User: The starting design is a 64-residue minibinder against a hexosyltransferase from Endopterygota.

Target: VALAFVLGAPPASLRPAIDAEDSLYGDLIVGRSIDSYSNLTLKTLSMLEWADTYCPRAPRLLKTDDDMFINVPRLLKFATAPNRVNATKTIWGKVVKKSLPKRTTKSKYYVSPLQFPGKVFPDFATGPAYLVSGDAVRLLLGAAGGERYLRLEDVFVTGVLAARLKISRVHSAEFYNRKVAPHPCAVQRGIAIHMVRYHEQFDLWRKLLDGKTKCAS

Starting binder: SQRIGIFRYTSPDGKKSRLVLVLFDDDDVIESVSFVKDDDGNPIAVIEYRDKNGEPRKKIVPLN

Modelled complex:
């Protein structure tokens, strides 16, 4: 299984697993993305295009923010499970349902009626991290042209475009997509956890691999 | 509101390709897209369009 990461160098949490995965399977791809856009929606579309151009046979694409801890061995086991390995037109992540646009300009997440006139967002996978079936990458890119711009990247890509294309959004509890304590026991069962600092990711990954931390089940 | 314009750039040798993504207002009408070099030799995309009042405008997007 090949994974393409949308941000240039992978997060520190991925480096030890990348070395082990590459030596064992030879199918992990670490891409350098060209990031000339400050606009998150355009940035993600550019990264999807990069993956479609240089990794067109990748069965799965992980979109992730650069401050995320990604448990690559668990991600690979997730993606290759029998019930998911052949899935098409699917986005897995932390799915939010029945979310309302924030209409006050005081909100960091403000969305004007001009950008989204509806009262309820479609189901979407939150933007810290989500996994996209490879066939869906080109579909999402093809639907983006001429579309009404929406400043919330995850709502646009995994909500608006995905709903139009009938791409499934599947909730997966392993995508925590929130900050938790940087402790092996807080993160051991997750795939994607929001972290604050690069050095915390490296130390956490090392503690997961050394087997010395004991956790209550 | 704004809409997303998508244009494909292919390098002169045909070996590199990327999409150029630009935001336009609903009423903007795209007239041309050119791929040229700026005064420093850096590749850029120049997108010429007319706004809602028919006035000629352009947007410049760096390519590298």
């Amino acid at each position: 299984v090949a994974l393409a990461f949308v941000l240039g160098a992978p997060p520190a949490s991925l480096r030890p697993a990348i070395d082990a995965e590459d030596s064992l399977y030879g199918d992990l791809i670490v891409g350098r993305s060209i990031d000339s856009y400050s606009n998150l929606t355009l940035k993600t579309l550019s990264m999807l295009e990069w993956a479609d151009t240089y990794c067109p046979r990748a069965p799965r694409l992980l979109k992730t923010d650069d401050d995320m801890f990604i448990n690559v061995p668990r991600l690979l086991k997730f993606a290759t499970a029998p019930n998911r390995v052949n899935a098409t037109k699917t986005i897995w992540g932390k799915v939010v349902k029945k979310s309302l646009p924030k209409r006050t300009t005081k909100s960091k997440y403000y969305v004007s009626p001009l950008q989204f006139p509806g009262k309820v967002f479609p189901d979407f996978a939150t933007g810290p991290a989500y996994l996209v079936s490879g066939d869906a990458v080109r579909l999402l890119l093809g639907a983006a042209g001429g579309e009404r711009y929406l400043r919330l990247e995850d709502v646009f890509v995994t909500g608006v475009l995905a709903a139009r294309l009938k791409i499934s959004r599947v909730h997966s509890a392993e995508f925590y997509n929130r900050k938790v304590a940087p402790h092996p026991c807080a993160v051991q069962r997750g795939i994607a956890i929001h972290m604050v600092r690069y050095h915390e990711q490296f130390d956490l990954w090392r503690k997961l691999l050394d087997g010395k931390t004991k956790c209550a089940s | 509101s704004q809409r997303i314009g998508i244009f494909r750039y292919t390098s002169p040798d045909g070996k590199k390709s990327r999409l150029v993504l630009v935001l336009f207002d609903d009423d903007d009408v795209i007239e041309s897209v050119s791929f040229v070099k700026d005064d420093d030799g850096n590749p850029i995309a120049v997108i010429e369009y007319r706004d809602k009042n028919g006035e000629p405008r352009k947007k410049i997007v760096p390519l590298n």

How does it sit on the target?

Advisor: It has no reliably predicted placement, so none of its residues can be assigned a target contact. Every structure here, and every gain, loss or lack of change, is a computed estimate rather than a measurement. Each mutant is compared with the template, the best design up to that point.

User: What does R8V/L21I do?

Advisor: Binder Arg8 is on the first strand and Leu21 on the second, neither with a known partner. Predicted binding is reduced. The mutant also lacks a dependable placement, so contacts cannot explain the decline.

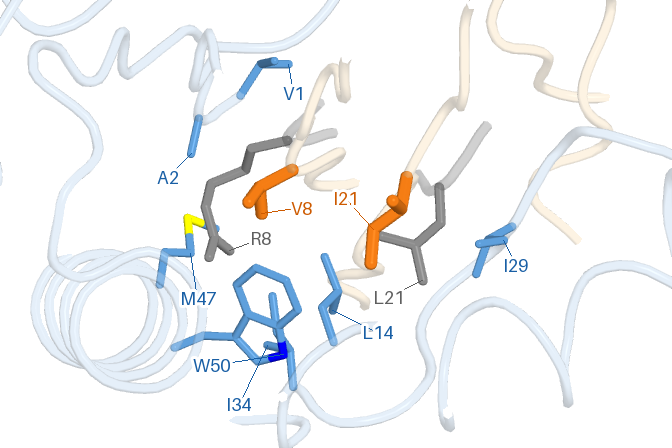
R8V/L21I, with the old binder overlaid on the new pose, shows old side chains in gray, new ones in orange and target residues, including Ile34, Met47 and Trp50, in blue. In every panel, a dashed line is a polar contact in that particular model; some don't hold up in repeat predictions, and the text doesn't count them.

User: And I4V/L19K?

Advisor: This shortens binder Ile4 on the first strand and puts a charge in place of Leu19 on the second, both without defined contacts. The modelled interaction gets weaker. No clear binding mode emerges to show why.

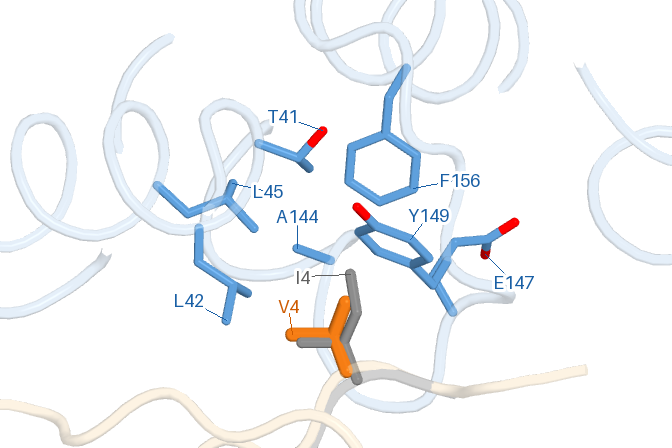
I4V is shown with target residues including Leu42, Leu45, Tyr149 and Phe156.

User: What about I4H/L19G at the same positions?

Advisor: The same unplaced hydrophobic residues become a polar ring and a glycine. This mutant is predicted to bind worse, and its position remains uncertain. Glycine may loosen the strand, but its effect cannot be separated from the histidine's.

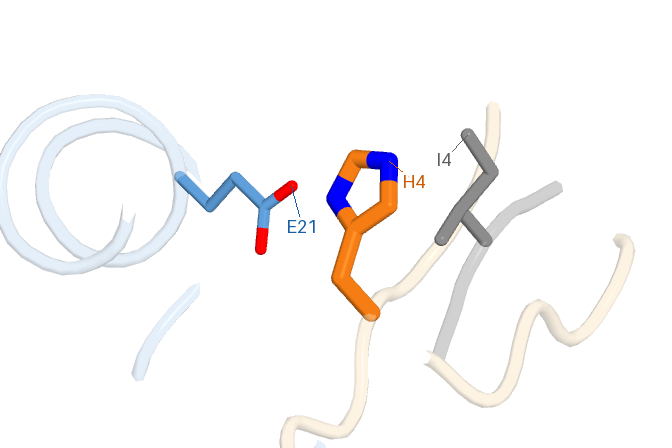
I4H appears with target Glu21, the old binder overlaid on the new pose.

User: How does L19Y/V20W fare?

Advisor: Aromatic rings replace binder Leu19 and Val20, second-strand neighbours with no established partners. The pair is predicted to destabilize the complex. The added bulk brings no trustworthy pose, leaving the cause open.

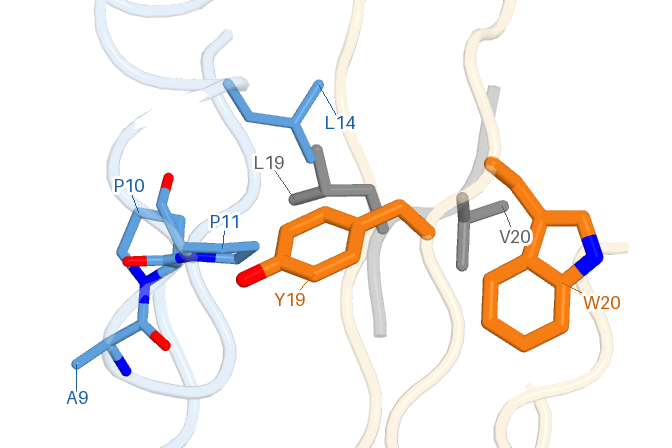
L19Y/V20W appears with target Ala9, Pro10, Pro11 and Leu14, the old binder overlaid on the new pose.

User: What happens with R3N/L23W?

Advisor: Binder Arg3 on the first strand loses its charge, and Leu23 on the second becomes much larger; neither has assignable contacts. Predicted binding is reduced, again with no reliable interface to interpret. The starting design remains the template.

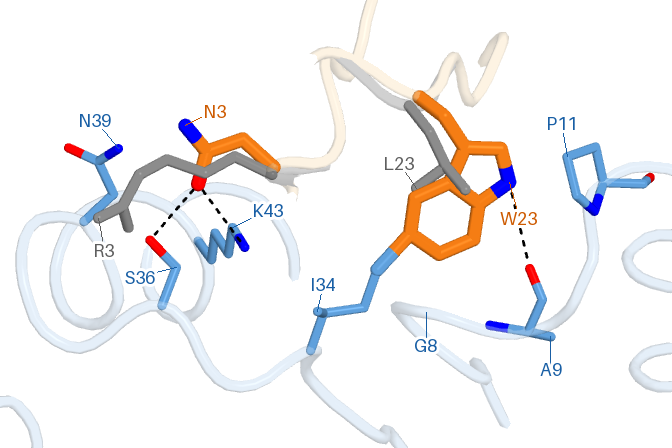
R3N/L23W appears with target residues including Ile34, Asn39 and Lys43, the old binder overlaid on the new pose.

User: And L21F/V22Y?

Advisor: Binder Leu21 and Val22, second-strand residues without defined partners, both become aromatic. The modelled interface improves, and this mutant becomes the template.

The binder now has a credible pose. Its Phe21 rests against target Tyr37, Leu42, Leu45, Ser46 and Glu49, with a backbone hydrogen bond to Tyr37, while its Tyr22 only grazes target Leu42. The phenyl ring probably covers this largely helical patch better than leucine can, although this mutant does not separate the two substitutions.

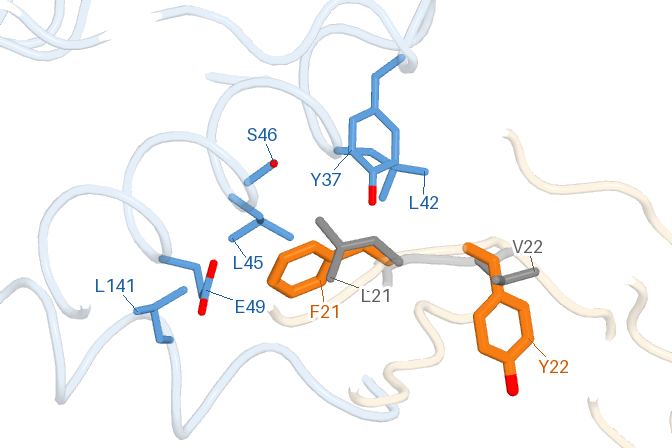
L21F/V22Y is shown with target Tyr37, Leu42, Leu45, Ser46, Glu49 and Leu141.

User: What does I4V/F21N do?

Advisor: In the template, binder Ile4 nestles among target Leu42, Leu45, Tyr149 and Phe156, and its backbone hydrogen-bonds to that of Gly146 and Glu147. Binder Phe21 covers the adjoining patch. The modelled interaction gets much weaker, and the defined pose is lost. Shrinking one hydrophobic side chain and making the other polar probably leaves the target's leucines poorly covered.

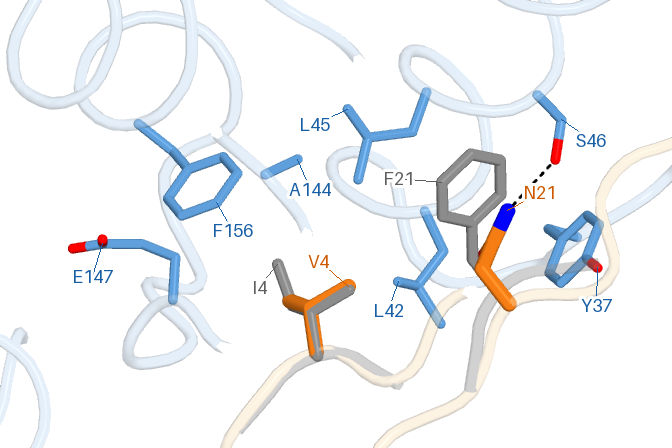
I4V/F21N is shown with target residues including Tyr37, Leu42, Leu45 and Phe156.

User: How about T10V/F21I?

Advisor: Binder Thr10, on the first strand, has no lasting target contact, whereas Phe21 lies against the helix around target Leu45. The mutant is predicted to bind far worse and cannot be placed reliably. Isoleucine is hydrophobic too, so the ring's size and flat shape may matter, though T10V could contribute.

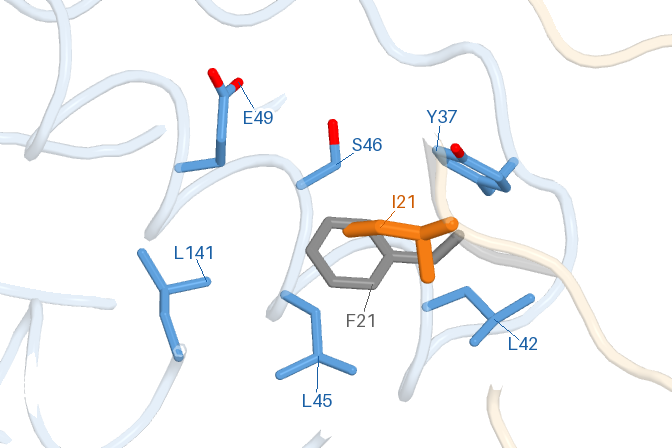
F21I is shown with target Tyr37, Leu42, Leu45, Ser46, Glu49 and Leu141.

User: And I4Q/F21T?

Advisor: Binder Ile4 and Phe21, which share target Leu42 and Leu45, both become polar. The modelled interface deteriorates sharply, leaving no dependable pose. Burying an amide and a hydroxyl against leucines would likely cost hydrogen bonds to water without replacing them.

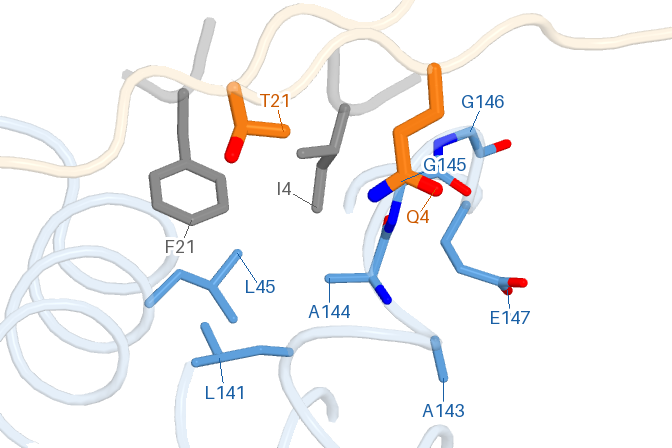
I4Q/F21T, overlaid on the template's pose, appears with target residues including Leu45, Leu141 and Ala144.

User: What comes of K16I/F21I?

Advisor: Binder Lys16 sits in a loop with no consistent partner, and Phe21 occupies its patch around target Leu45. Predicted binding is greatly reduced, and the placement becomes uncertain. F21I has now fared badly alongside two different substitutions at noncontacting positions, which points to the missing ring as the common cause.

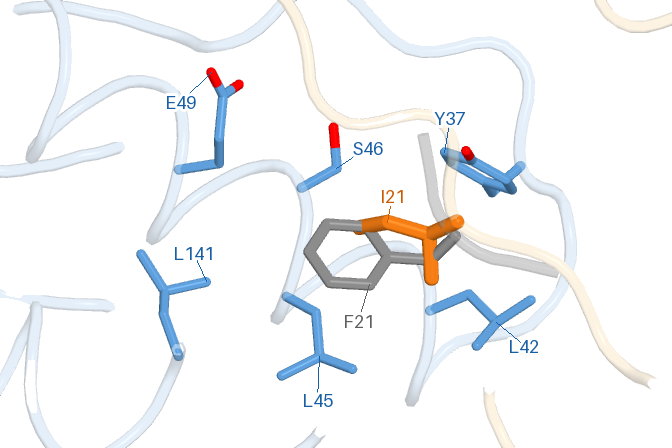
F21I is drawn among target residues including Leu42, Leu45 and Glu49.

User: What about K16V/Y22V?

Advisor: Binder Lys16 has no persistent contact, and Tyr22, which returns to the original valine, only brushes target Leu42. The modelled interaction gets stronger, so both substitutions carry forward.

Val16 still has no regular partner, and Val22 skims target Leu42 much as tyrosine does. Elsewhere, binder Ile6 now meets target Ala144, and binder Arg18 lies against target Glu49 and forms a salt bridge with it, while binder Arg3 loses its packing against target Glu147. Tyr22 thus appears dispensable, and the gain may come from a small shift in how the binder sits.

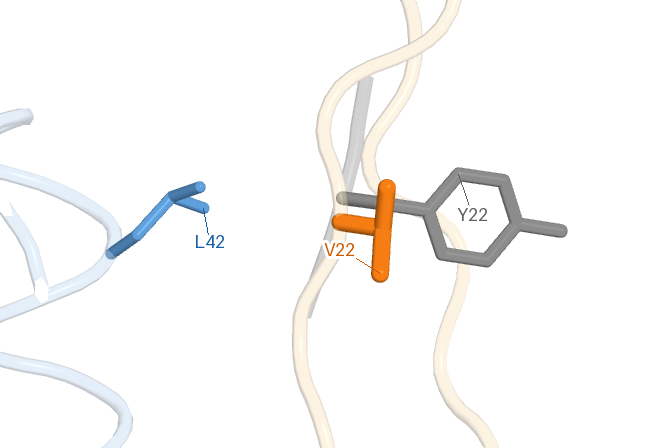
Y22V is shown with target Leu42.

User: How does R3S/L23W fare?

Advisor: Binder Arg3 lightly contacts the target loop from Gly146 to Tyr149, and binder Leu23 leans on Tyr149. The pair is predicted to destabilize the complex severely, and no reliable pose remains. Tryptophan may be too bulky beside that tyrosine, or serine too short to reach the loop.

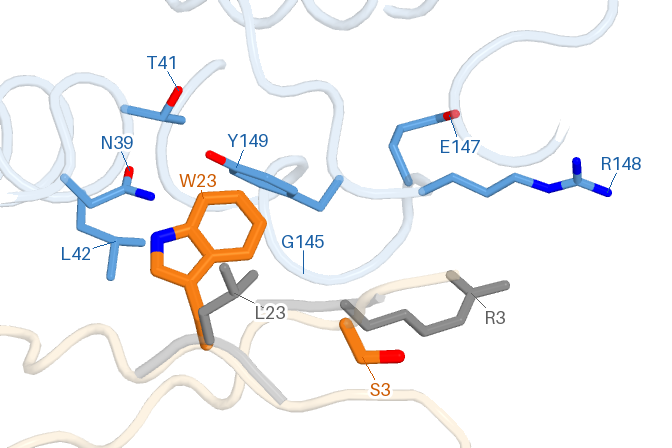
R3S/L23W, overlaid on the template's pose, appears with target residues including Leu42, Glu147, Arg148 and Tyr149.

User: And G5Q/I6T?

Advisor: On the binder's first strand, Gly5 has no sustained contact and Ile6 rests against target Ala144. Predicted binding is greatly improved, making this the new template.

Gln5 finds no regular partner, and Thr6 only grazes target Gly145. However, binder Arg3 regains its packing against target Glu147, and binder Val16 settles onto target Thr53 and Tyr54, while binder Phe21 loses its packing against target Tyr37. The new residues' own contacts do not explain the gain. Replacing a flexible glycine may steady the strand, and threonine also suits strands, but neither substitution is tested alone.

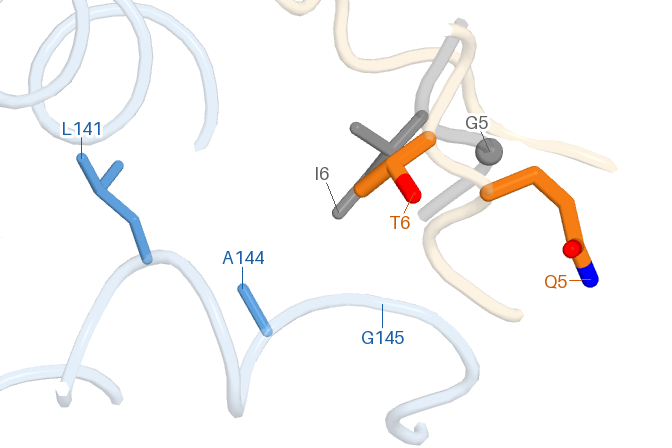
G5Q/I6T is shown with target Leu141, Ala144 and Gly145.

User: What does S17N/N64I do?

Advisor: Binder Ser17, on the second strand, lightly touches target Glu49 and Thr53, and the terminal Asn64 brushes target Ile34. The modelled interface deteriorates markedly.

Asn17 keeps the same light contacts, and Ile64 has no stable partner. Binder Val16 comes away from target Thr53 and Tyr54, and binder Arg18 loses a hydrogen bond to that tyrosine. Since these residues flank position 17, asparagine may distort the local backbone, though N64I cannot be excluded.

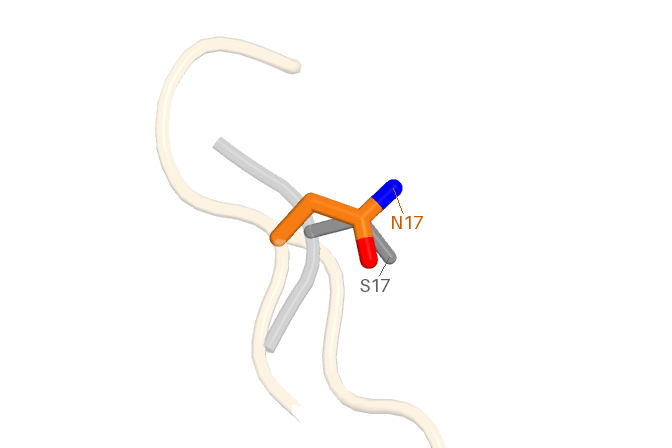
S17N is shown with no target residue near enough to draw.

User: What about L23E/N64S?

Advisor: Binder Leu23 lies against target Leu42 and Tyr149, and binder Asn64 just reaches target Ile34. This mutant is predicted to bind much worse, with no dependable placement. The likelier cause is the glutamate, which would bring a charge onto a hydrophobic surface, but the two effects are not separated.

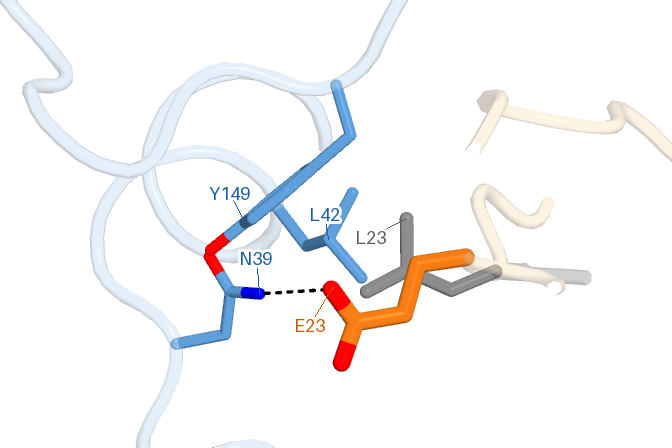
L23E is shown with target Asn39, Leu42 and Tyr149.

User: Which design is best overall?

Advisor: It carries G5Q/I6T/K16V/L21F relative to the start, has a confidently modelled interface and is predicted to bind far better.

Final binder: SQRIQTFRYTSPDGKVSRLVFVLFDDDDVIESVSFVKDDDGNPIAVIEYRDKNGEPRKKIVPLN

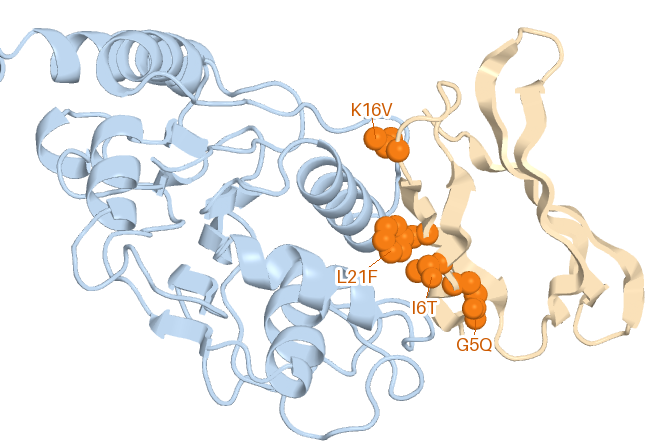
The whole final complex shows the target in pale blue and the binder in pale orange, with side chains that differ from the start as orange spheres.

User: What does this target want from a binder?

Advisor: The predictions favor hydrophobic side chains presented by two strands. Binder Phe21 supplies an aromatic ring against target Leu45, Ser46, Glu49 and Leu141. Binder Ile4 provides aliphatic bulk against target Leu42, Leu45, Tyr149 and Phe156, and binder Leu23 helps cover Leu42 and Tyr149.

Polar contacts border this core. On one side, binder Gln2 pairs its backbone with target Tyr149, and binder Ile4 with target Gly146 and Glu147, while binder Arg3 hydrogen-bonds to the backbone of Gly146. On the other, the binder's long, positive Arg18 forms a salt bridge with target Glu49 and a hydrogen bond to Tyr54. Nearby, the backbone of binder Leu19 bonds to target Glu49, and the binder's small, hydrophobic Val16 covers target Thr53 and Tyr54.

The predictions also favor keeping binder Gln5 and Thr6 together, despite their minimal contact, and retaining Ser17. They argue against nonaromatic residues at binder position 21, smaller or polar ones at 4, and very bulky or acidic ones at 23. Each preference is an inference from paired substitutions.